Substitutions in a minibinder against archease

The binder covers a mostly helical surface of the protein archease from Thermoprotei, where aromatic side chains lie among glutamates and serines. It is an 89-residue minibinder that initially meets this surface with its second and third helices. All structures and outcomes here are computed rather than measured, each effect reflecting how a model judges the interface.

Target sequence: MKVKYRFLDHPADAFIEAYGDSLEELLENSALAMFDVMVDVSKVEPKVEREVEAKGFDLENLLYNWLEEWLFYYYSESLVFSRFKVEQIVKRNEEYTVKAKGWGEFFNPEKHEPEVEVKAATYCQMFIGKVNDKWIARFILDI

Starting binder: QFLIERIPEVLRRFAEVLRERRGGSSISITVSIVGDDIVVSVSDDDDDDDPAAEIYAEIRRMIDFFRHRLEIDEERAEYFLERYARRLR

Predicted starting complex, target first:
């Protein structure tokens, strides 16, 4: 089985290392990891579709804004997601733009086995880049 | 100041959407500023409880989302506030 992400030790917040064979896959796995902090994503059925468009002036800003777009759906619509598909990443005039879809369902605490709520993505200890032909991201989520 | 005043306006619109979705003309929702705080009151004249508590929780989460970002980066708070206001139209 291919590992999508793992949780690293941190005294107060959630610290994630995510992987991908492409930047698209890395972003998908990073978003999945964020929801796995909050719920058991294996219990989230991919029934409701939503779209995001995220922009960034570099890869770190892109990752940050990407996570924040999905987190906003959690707060604004009570949605949790278990599947993601990045449809397009373009870089134009030094700006990245990502267009993607996600699938999940309305948060149900009796079904989804809630653990801890993510308040925000942070730039603390953030890394994103290609290492030995593998895309890797590390990021801390404020809980 | 200016941004802090816009949050209740958008949340009142959000509250209207929640009330319509939950089918409750009997549900009363107020969102206001008292000092430096955003204050929410949700009540149901009927029998009550579950729908009003759920609406309060949803509005509370949005308040927390915006206040957290106001403390760190007003541009982020404004971005999401405007994006959310567009979606409510």
């Amino acid at each position: 089985m291919k590992v999508k992400y793992r949780f690293l030790d941190h005294p107060a917040d959630a610290f994630i290392e995510a992987y991908g064979d492409s930047l698209e896959e890395l972003l998908e796995n990073s978003a999945l990891a964020m929801f796995d902090v909050m719920v058991d994503v294996s219990k989230v059925e991919p029934k409701v579709e939503r779209e995001v468009e995220a922009k960034g002036f570099d890869l770190e800003n892109l990752l940050y804004n990407w996570l924040e777009e999905w987190l906003f759906y959690y707060y604004s619509e009570s949605l949790v997601f278990s599947r993601f598909k990045v449809e397009q990443i373009v870089k134009r005039n030094e700006e990245y733009t990502v267009k993607a879809k996600g699938w999940g369902e309305f948060f149900n605490p009796e079904k989804h086995e809630p653990e801890v709520e993510v308040k925000a993505a942070t730039y603390c200890q953030m890394f994103i880049g290609k290492v030995n032909d593998k895309w890797i991201a590390r990021f801390i989520l404020d809980i | 100041q200016f941004l802090i005043e816009r949050i209740p306006e958008v949340l009142r619109r959000f509250a209207e959407v929640l009330r319509e979705r939950r089918g409750g003309s009997s549900i009363s929702i107020t969102v206001s500023i008292v000092g430096d705080d955003i204050v929410v009151s949700v009540s149901d004249d009927d029998d009550d409880d579950d729908p009003a508590a759920e609406i309060y929780a949803e509005i509370r989460r949005m308040i927390d989302f915006f206040r957290h970002r106001l403390e760190i980066d007003e541009e982020r708070a404004e971005y999401f506030l405007e994006r959310y206001a567009r979606r409510l139209r």

Every substitution is in the binder, and each round is built on and compared with the best design so far.

Round 1. Arg61 to Glu with Arg76 to Gln ranks worse. In helix 2, Arg61 rests against the target's Tyr75 and hydrogen bonds to its Ser78; in helix 3, Arg76 hydrogen bonds to its Asn65. The variant has no reliable pose. Losing two positive charges and adding a negative one may be unfavorable near an acidic surface.

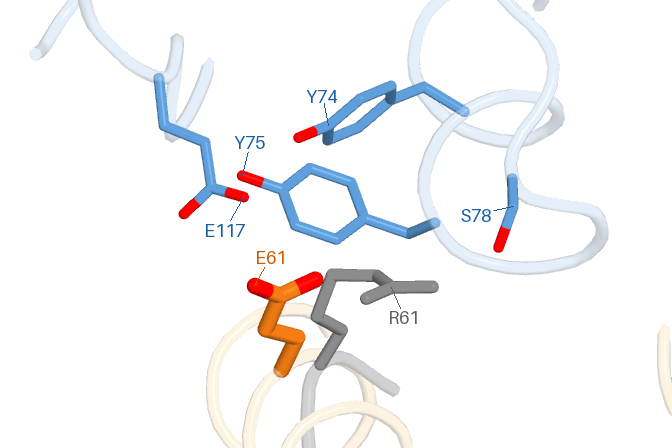
Arg61 to Glu near target Tyr75 and Ser78, with the old side chain gray, the new one orange and target residues blue. Here and below, any dashes link polar atoms that lie close in one sampled model; some don't hold up in repeat predictions, and the text doesn't count them.

Round 2. With Arg61 to Phe and Phe80 to Gln, predicted affinity decreases sharply. Phe80, in helix 3, normally lies against the target's Glu68 and Phe72. Glutamine offers less nonpolar surface, and a ring at 61 cannot keep the hydrogen bond. Either could matter, as the model cannot place this variant with confidence.

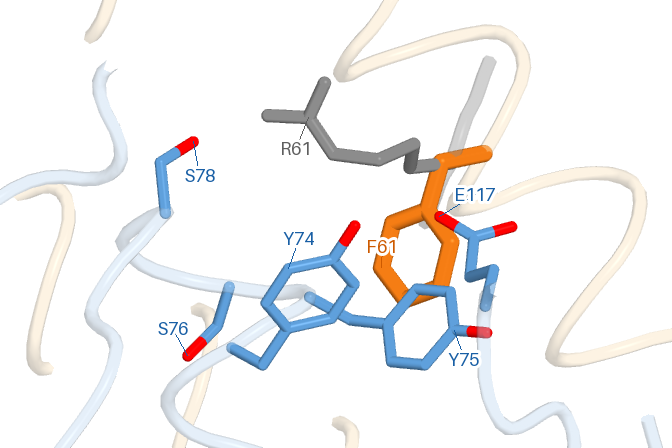
Arg61 to Phe, laid onto the earlier pose, near target Tyr75 and Ser78.

Round 3. Phe65 to Gln together with Phe80 to Val ranks far worse. Phe65, in helix 2, meets the target's Phe72 and Tyr75, so the pair removes two rings that share target Phe72 as a partner. No dependable pose emerges, plausibly because this aromatic cluster is broken up.

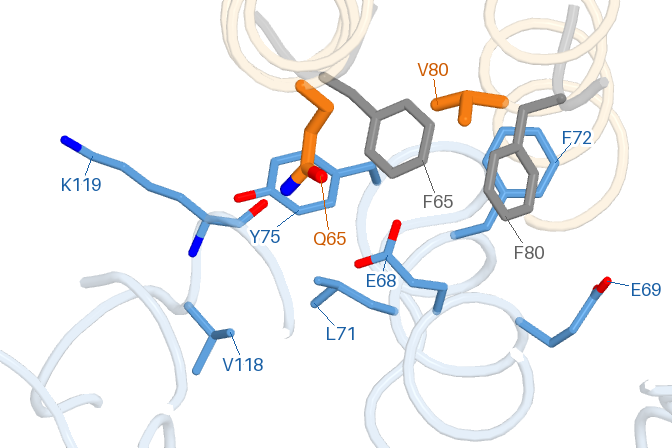
Phe65 to Gln and Phe80 to Val, laid onto the earlier pose, around target Glu68, Phe72 and Tyr75.

Round 4. Met62 to Phe leaves the ranking about the same. This helix 2 methionine touches the target's Tyr75 and Ser76, while the ring keeps only Ser76. New contacts elsewhere may compensate: binder Glu58, Arg61 and Phe66 reach target Ser78, Tyr74 and Phe72, respectively. The starting design remains the best design so far.

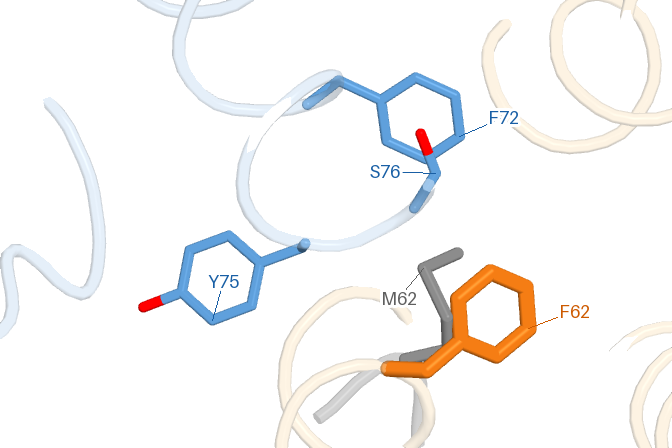
Met62 to Phe beside target Phe72, Tyr75 and Ser76.

Round 5. Glu58 to Val and Arg69 to Lys, both in helix 2, bring a large decrease in predicted affinity. Glu58 only grazes the target's Ser78, whereas Arg69 forms a salt bridge with its Glu68 and hydrogen bonds to its Lys119 backbone. Lysine may struggle to serve both partners, but the pose is uncertain and the two effects cannot be separated.

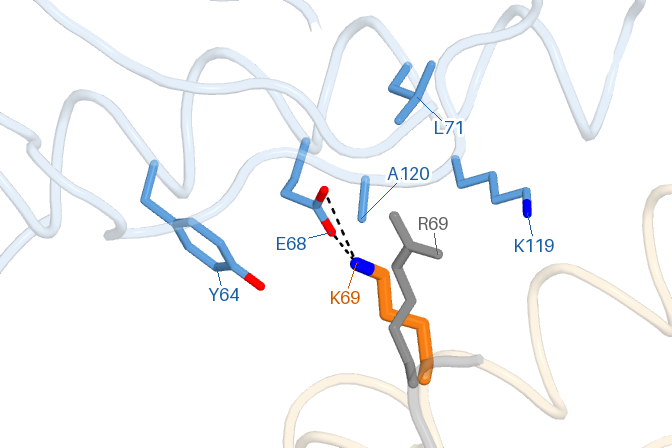
Arg69 to Lys near target Glu68, Lys119 and Ala120.

Round 6. The pairing of Arg61 to Val and Phe65 to Trp ranks worse. Both original residues lean on the target's Tyr75. Valine is short and cannot hydrogen bond to target Ser78, and tryptophan may be too bulky, though no trustworthy pose is available to check.

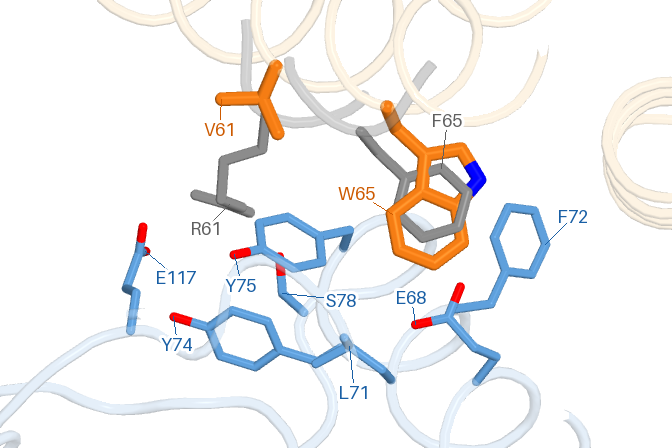
Arg61 to Val and Phe65 to Trp near target Phe72, Tyr75 and Ser78.

Round 7. Arg87 to Met increases predicted affinity. Near the end of helix 3, the arginine lies along the target's Glu77 and forms a salt bridge with it. Methionine gives up that bridge but touches target Phe72 and Ser76 as well as Glu77, and binder Arg69 gains contact with target Ala120. Covering the aromatic patch appears to be worth more here than the charge pair. Met87 is carried forward.

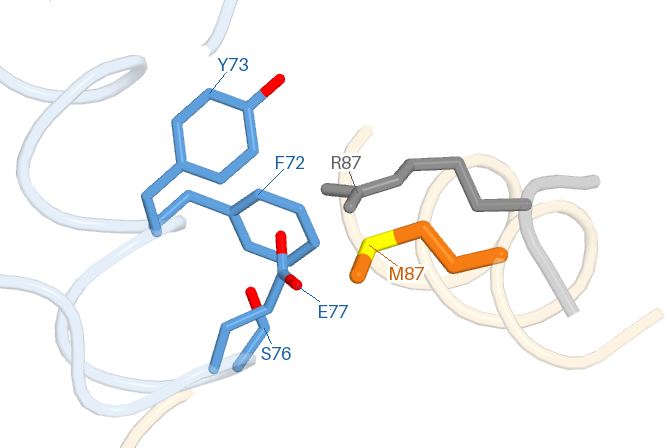
Arg87 to Met among target Phe72, Tyr73, Ser76 and Glu77.

Round 8. Predicted affinity decreases with Arg76 to Asn and Phe80 to Trp. Asn76 loses the hydrogen bond to the target's Asn65 and only brushes its Tyr64. Trp80 keeps target Glu68 and Phe72 and adds Glu69, but binder Tyr79 stops packing against that glutamate, suggesting that the larger ring crowds its neighbor.

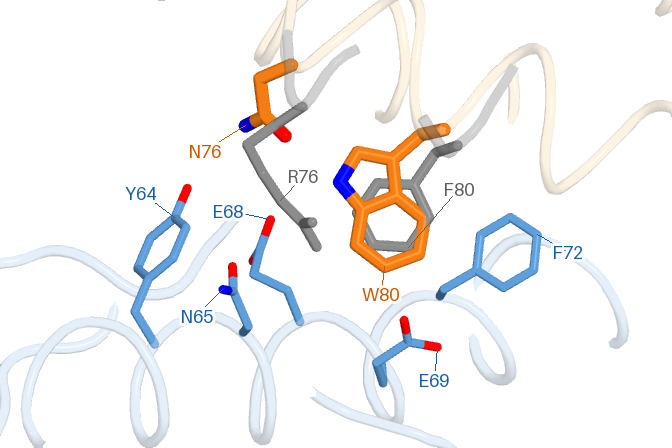
Arg76 to Asn and Phe80 to Trp near target Tyr64, Asn65, Glu69 and Phe72.

Round 9. Arg69 to Lys with Arg76 to Lys ranks worse. Lys76 preserves the hydrogen bond to the target's Asn65. Lys69 preserves the salt bridge to target Glu68 but loses the Lys119 backbone and Ala120. Charge is unchanged, so the reach and multiple hydrogen bond donors of arginine at 69 are a likely, though unisolated, explanation.

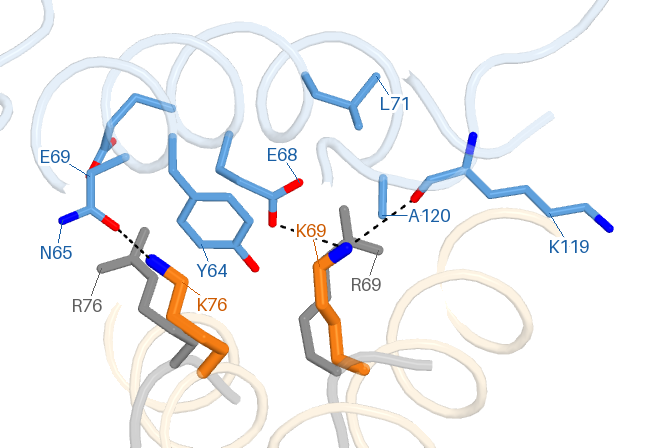
Arg69 to Lys and Arg76 to Lys near target Asn65, Glu68, Lys119 and Ala120.

Round 10. Combining Arg61 to Leu and Phe65 to Tyr decreases predicted affinity. Leu61 still meets the target's Tyr75 but cannot bond to its Ser78. Tyr65 retains target Phe72 and Tyr75, with no new partner for its hydroxyl, and binder Arg69 slips off target Ala120. Any of these differences could contribute.

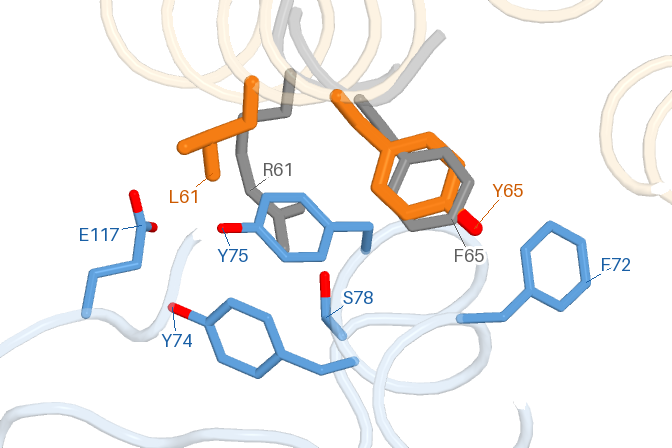
Arg61 to Leu and Phe65 to Tyr beside target Phe72, Tyr75 and Ser78.

Round 11. Arg61 to Leu, now with Arg69 to Asn, ranks far worse, and the binder's placement becomes uncertain. Leu61 allowed a pose in round 10, which directs suspicion at Asn69. It is neutral and probably too short to link the target's Glu68 and Lys119 backbone as arginine does.

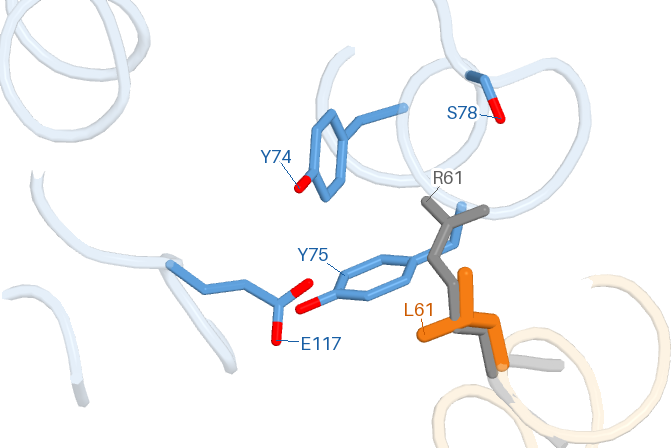
Arg61 to Leu near target Tyr74, Tyr75 and Ser78.

Round 12. Predicted affinity decreases steeply with Phe80 to Ala and Arg83 to Asp. Arg83, in helix 3, forms a salt bridge with the target's Glu69, rests on its Phe72 and hydrogen bonds to its Tyr73. No reliable pose remains. Aspartate would be expected to repel the glutamate, while alanine removes the ring from beside target Phe72.

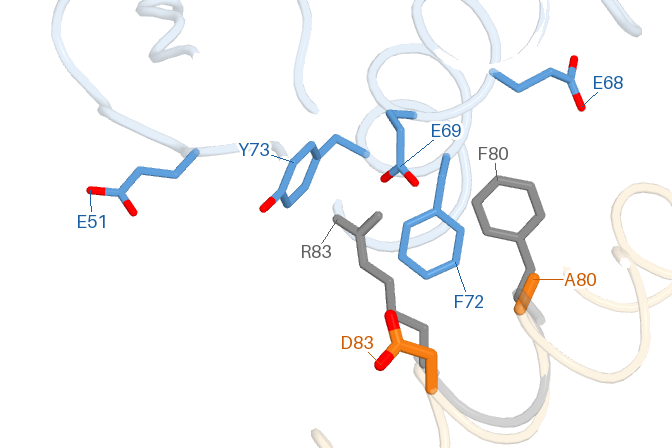
Phe80 to Ala and Arg83 to Asp, laid onto the earlier pose, near target Glu69, Phe72 and Tyr73.

Round 13. Phe80 to Met, alone, ranks worse. Methionine holds the target's Phe72 but loses its Glu68. Binder Arg76 gains packing against target Asn65, while Arg61 loses its bond to target Ser78 and Tyr79 its packing against target Glu69. A nonpolar side chain is evidently not enough, and the flat phenyl shape seems to matter.

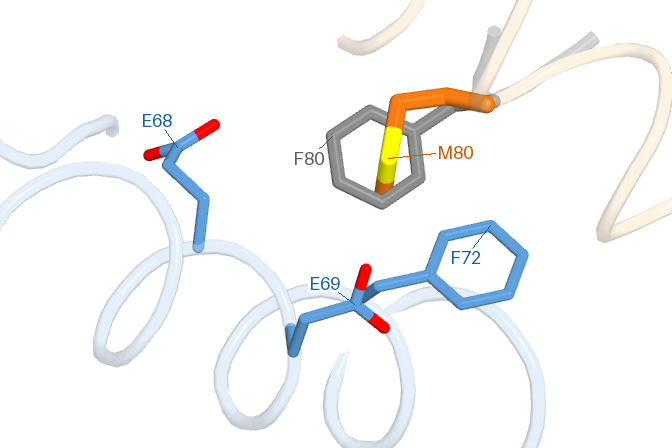
Phe80 to Met beside target Glu68, Glu69 and Phe72.

Round 14. Glu58 to Arg with Arg61 to Gly ranks better. Glu58 has no lasting target contact, but Arg58 hydrogen bonds to the target's Ser78 and to its Ser76 backbone. Gly61 gives up the Ser78 bond and scarcely reaches target Tyr75. The arginine's role seems to move one helical turn, perhaps with glycine making room, though neither substitution is tested alone. Both are kept.

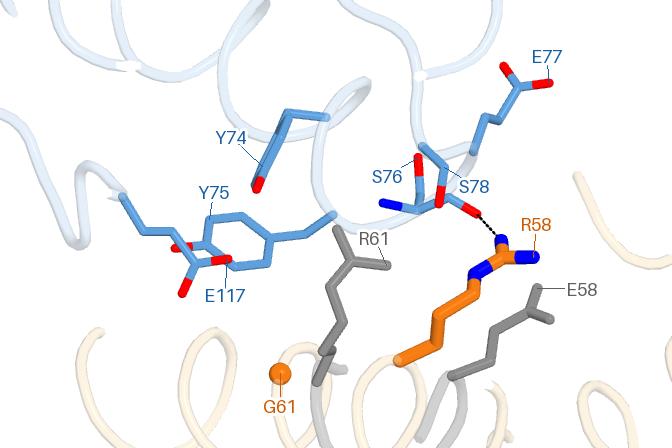
Glu58 to Arg and Arg61 to Gly near target Tyr75, Ser76 and Ser78.

Round 15. Phe65 to Leu plus Phe80 to Tyr greatly decreases predicted affinity. Both phenylalanines contact the target's Phe72, and the variant cannot be positioned with confidence. Leucine lacks a flat ring and tyrosine adds a hydroxyl to accommodate, so a close fit may be disturbed at either site.

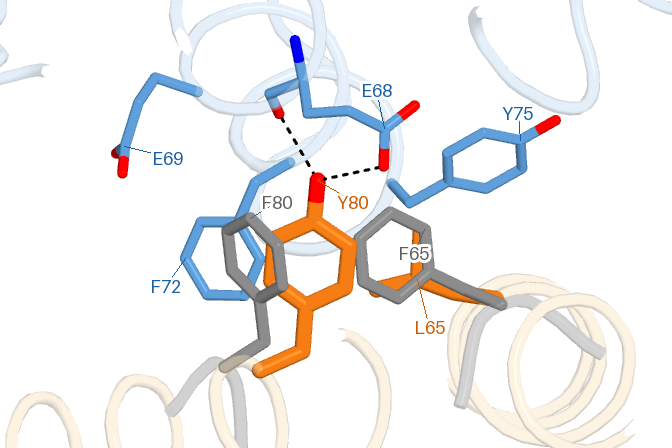
Phe65 to Leu and Phe80 to Tyr, laid onto the earlier pose, around target Phe72 and Tyr75.

Round 16. With Arg76 to Leu and Ala85 to Leu, predicted affinity increases. Leu76 exchanges the hydrogen bond to the target's Asn65 for packing against its Tyr64, a natural partner for leucine. Position 85, also in helix 3, has no persistent target contact before or after, but could act through the binder's fold. Binder Phe14, in helix 1, now touches target Ser76, while Arg58 loses its bond to target Ser78. Both leucines are carried forward and share the credit.

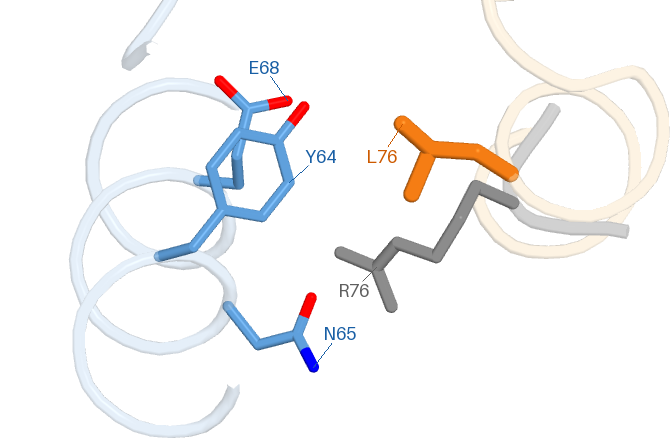
Arg76 to Leu near target Tyr64, Asn65 and Glu68.

Round 17. Ala57 to Arg and Arg89 to Gln leave predicted affinity essentially unchanged. Neither position, one in helix 2 and one at the chain's end, holds a target contact in either form, which fits the flat result. The pair is not kept.

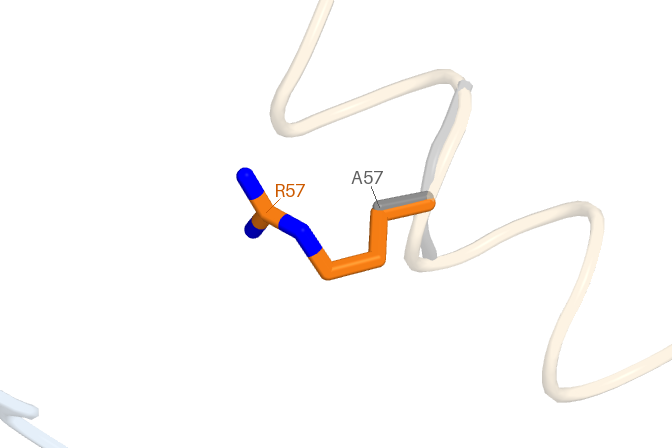
Ala57 to Arg, with no target residue close enough to be drawn.

Round 18. Ser26 to Ala with His68 to Tyr ranks worse. Loop position 26 makes no regular target contact either way. In helix 2, His68 only skims the target's Ala120 and Asp142, while Tyr68 packs against the first and hydrogen bonds to the second. Binder Arg58 regains target Ser78, and Met87 loses a contact with target Tyr73. These mostly added contacts do not explain the decline.

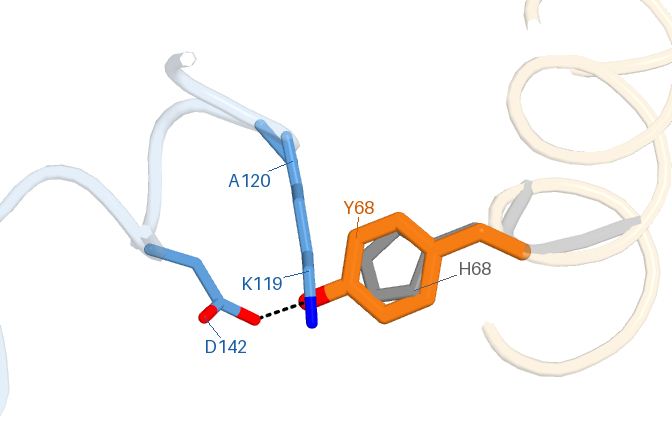
His68 to Tyr near target Lys119, Ala120 and Asp142.

Round 19. Arg58 to Lys and Phe65 to Trp rank far worse, leaving no dependable pose. Lysine may not reproduce arginine's bond to the target's Ser76 backbone, and tryptophan may fit poorly against its Phe72 and Tyr75, as suspected in round 6.

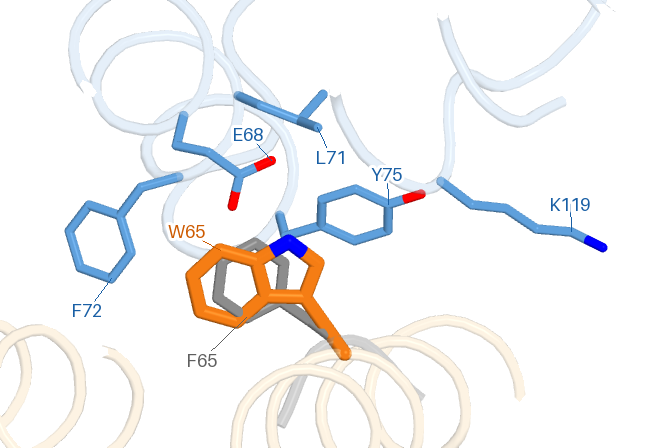
Phe65 to Trp beside target Leu71, Phe72 and Tyr75.

The best design overall comes from round 16 and carries Glu58 to Arg, Arg61 to Gly, Arg76 to Leu, Ala85 to Leu and Arg87 to Met. It ranks far better than the start, and its interface is predicted with confidence.

Final binder: QFLIERIPEVLRRFAEVLRERRGGSSISITVSIVGDDIVVSVSDDDDDDDPAAEIYARIRGMIDFFRHRLEIDEELAEYFLERYLRMLR

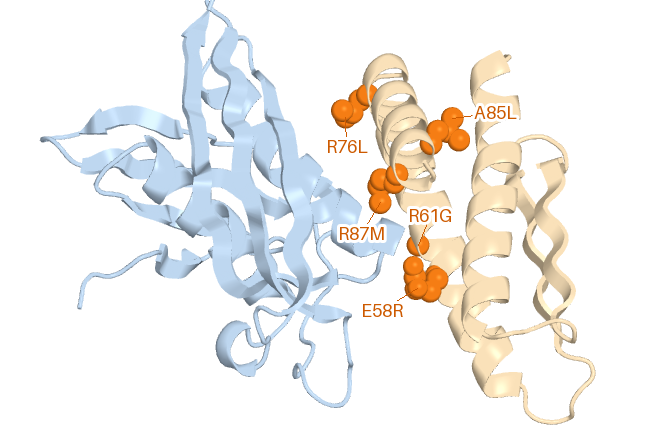
The whole final complex, with the target pale blue, the binder pale orange and side chains that differ from the start as orange spheres.

The predictions favor nonpolar cover over the target's Phe72 and the neighboring Tyr73, Tyr75 and Ser76, supplied by binder Met62, Phe65, Phe80, Tyr84 and Met87. Phenylalanine is preferred at 65 and 80: every variant replacing either ranks worse, although only Phe80 to Met is tested alone. Position 62 tolerates methionine or phenylalanine. At the edges, methionine at 87 outranks a salt-bridging arginine, and leucine at 76, introduced with Leu85, appears to suit target Tyr64.

Around this center, the predictions favor long hydrogen bond donors. Binder Arg69 links target Glu68 to the Lys119 backbone, Arg83 and Tyr79 engage target Glu69, and Arg58, paired with Gly61, reaches the target's Ser76 backbone. They argue against reshaping the two central phenylalanines, trading these arginines for lysine or shorter residues, placing an acid opposite target Glu69, and assuming that added contacts alone will improve a design.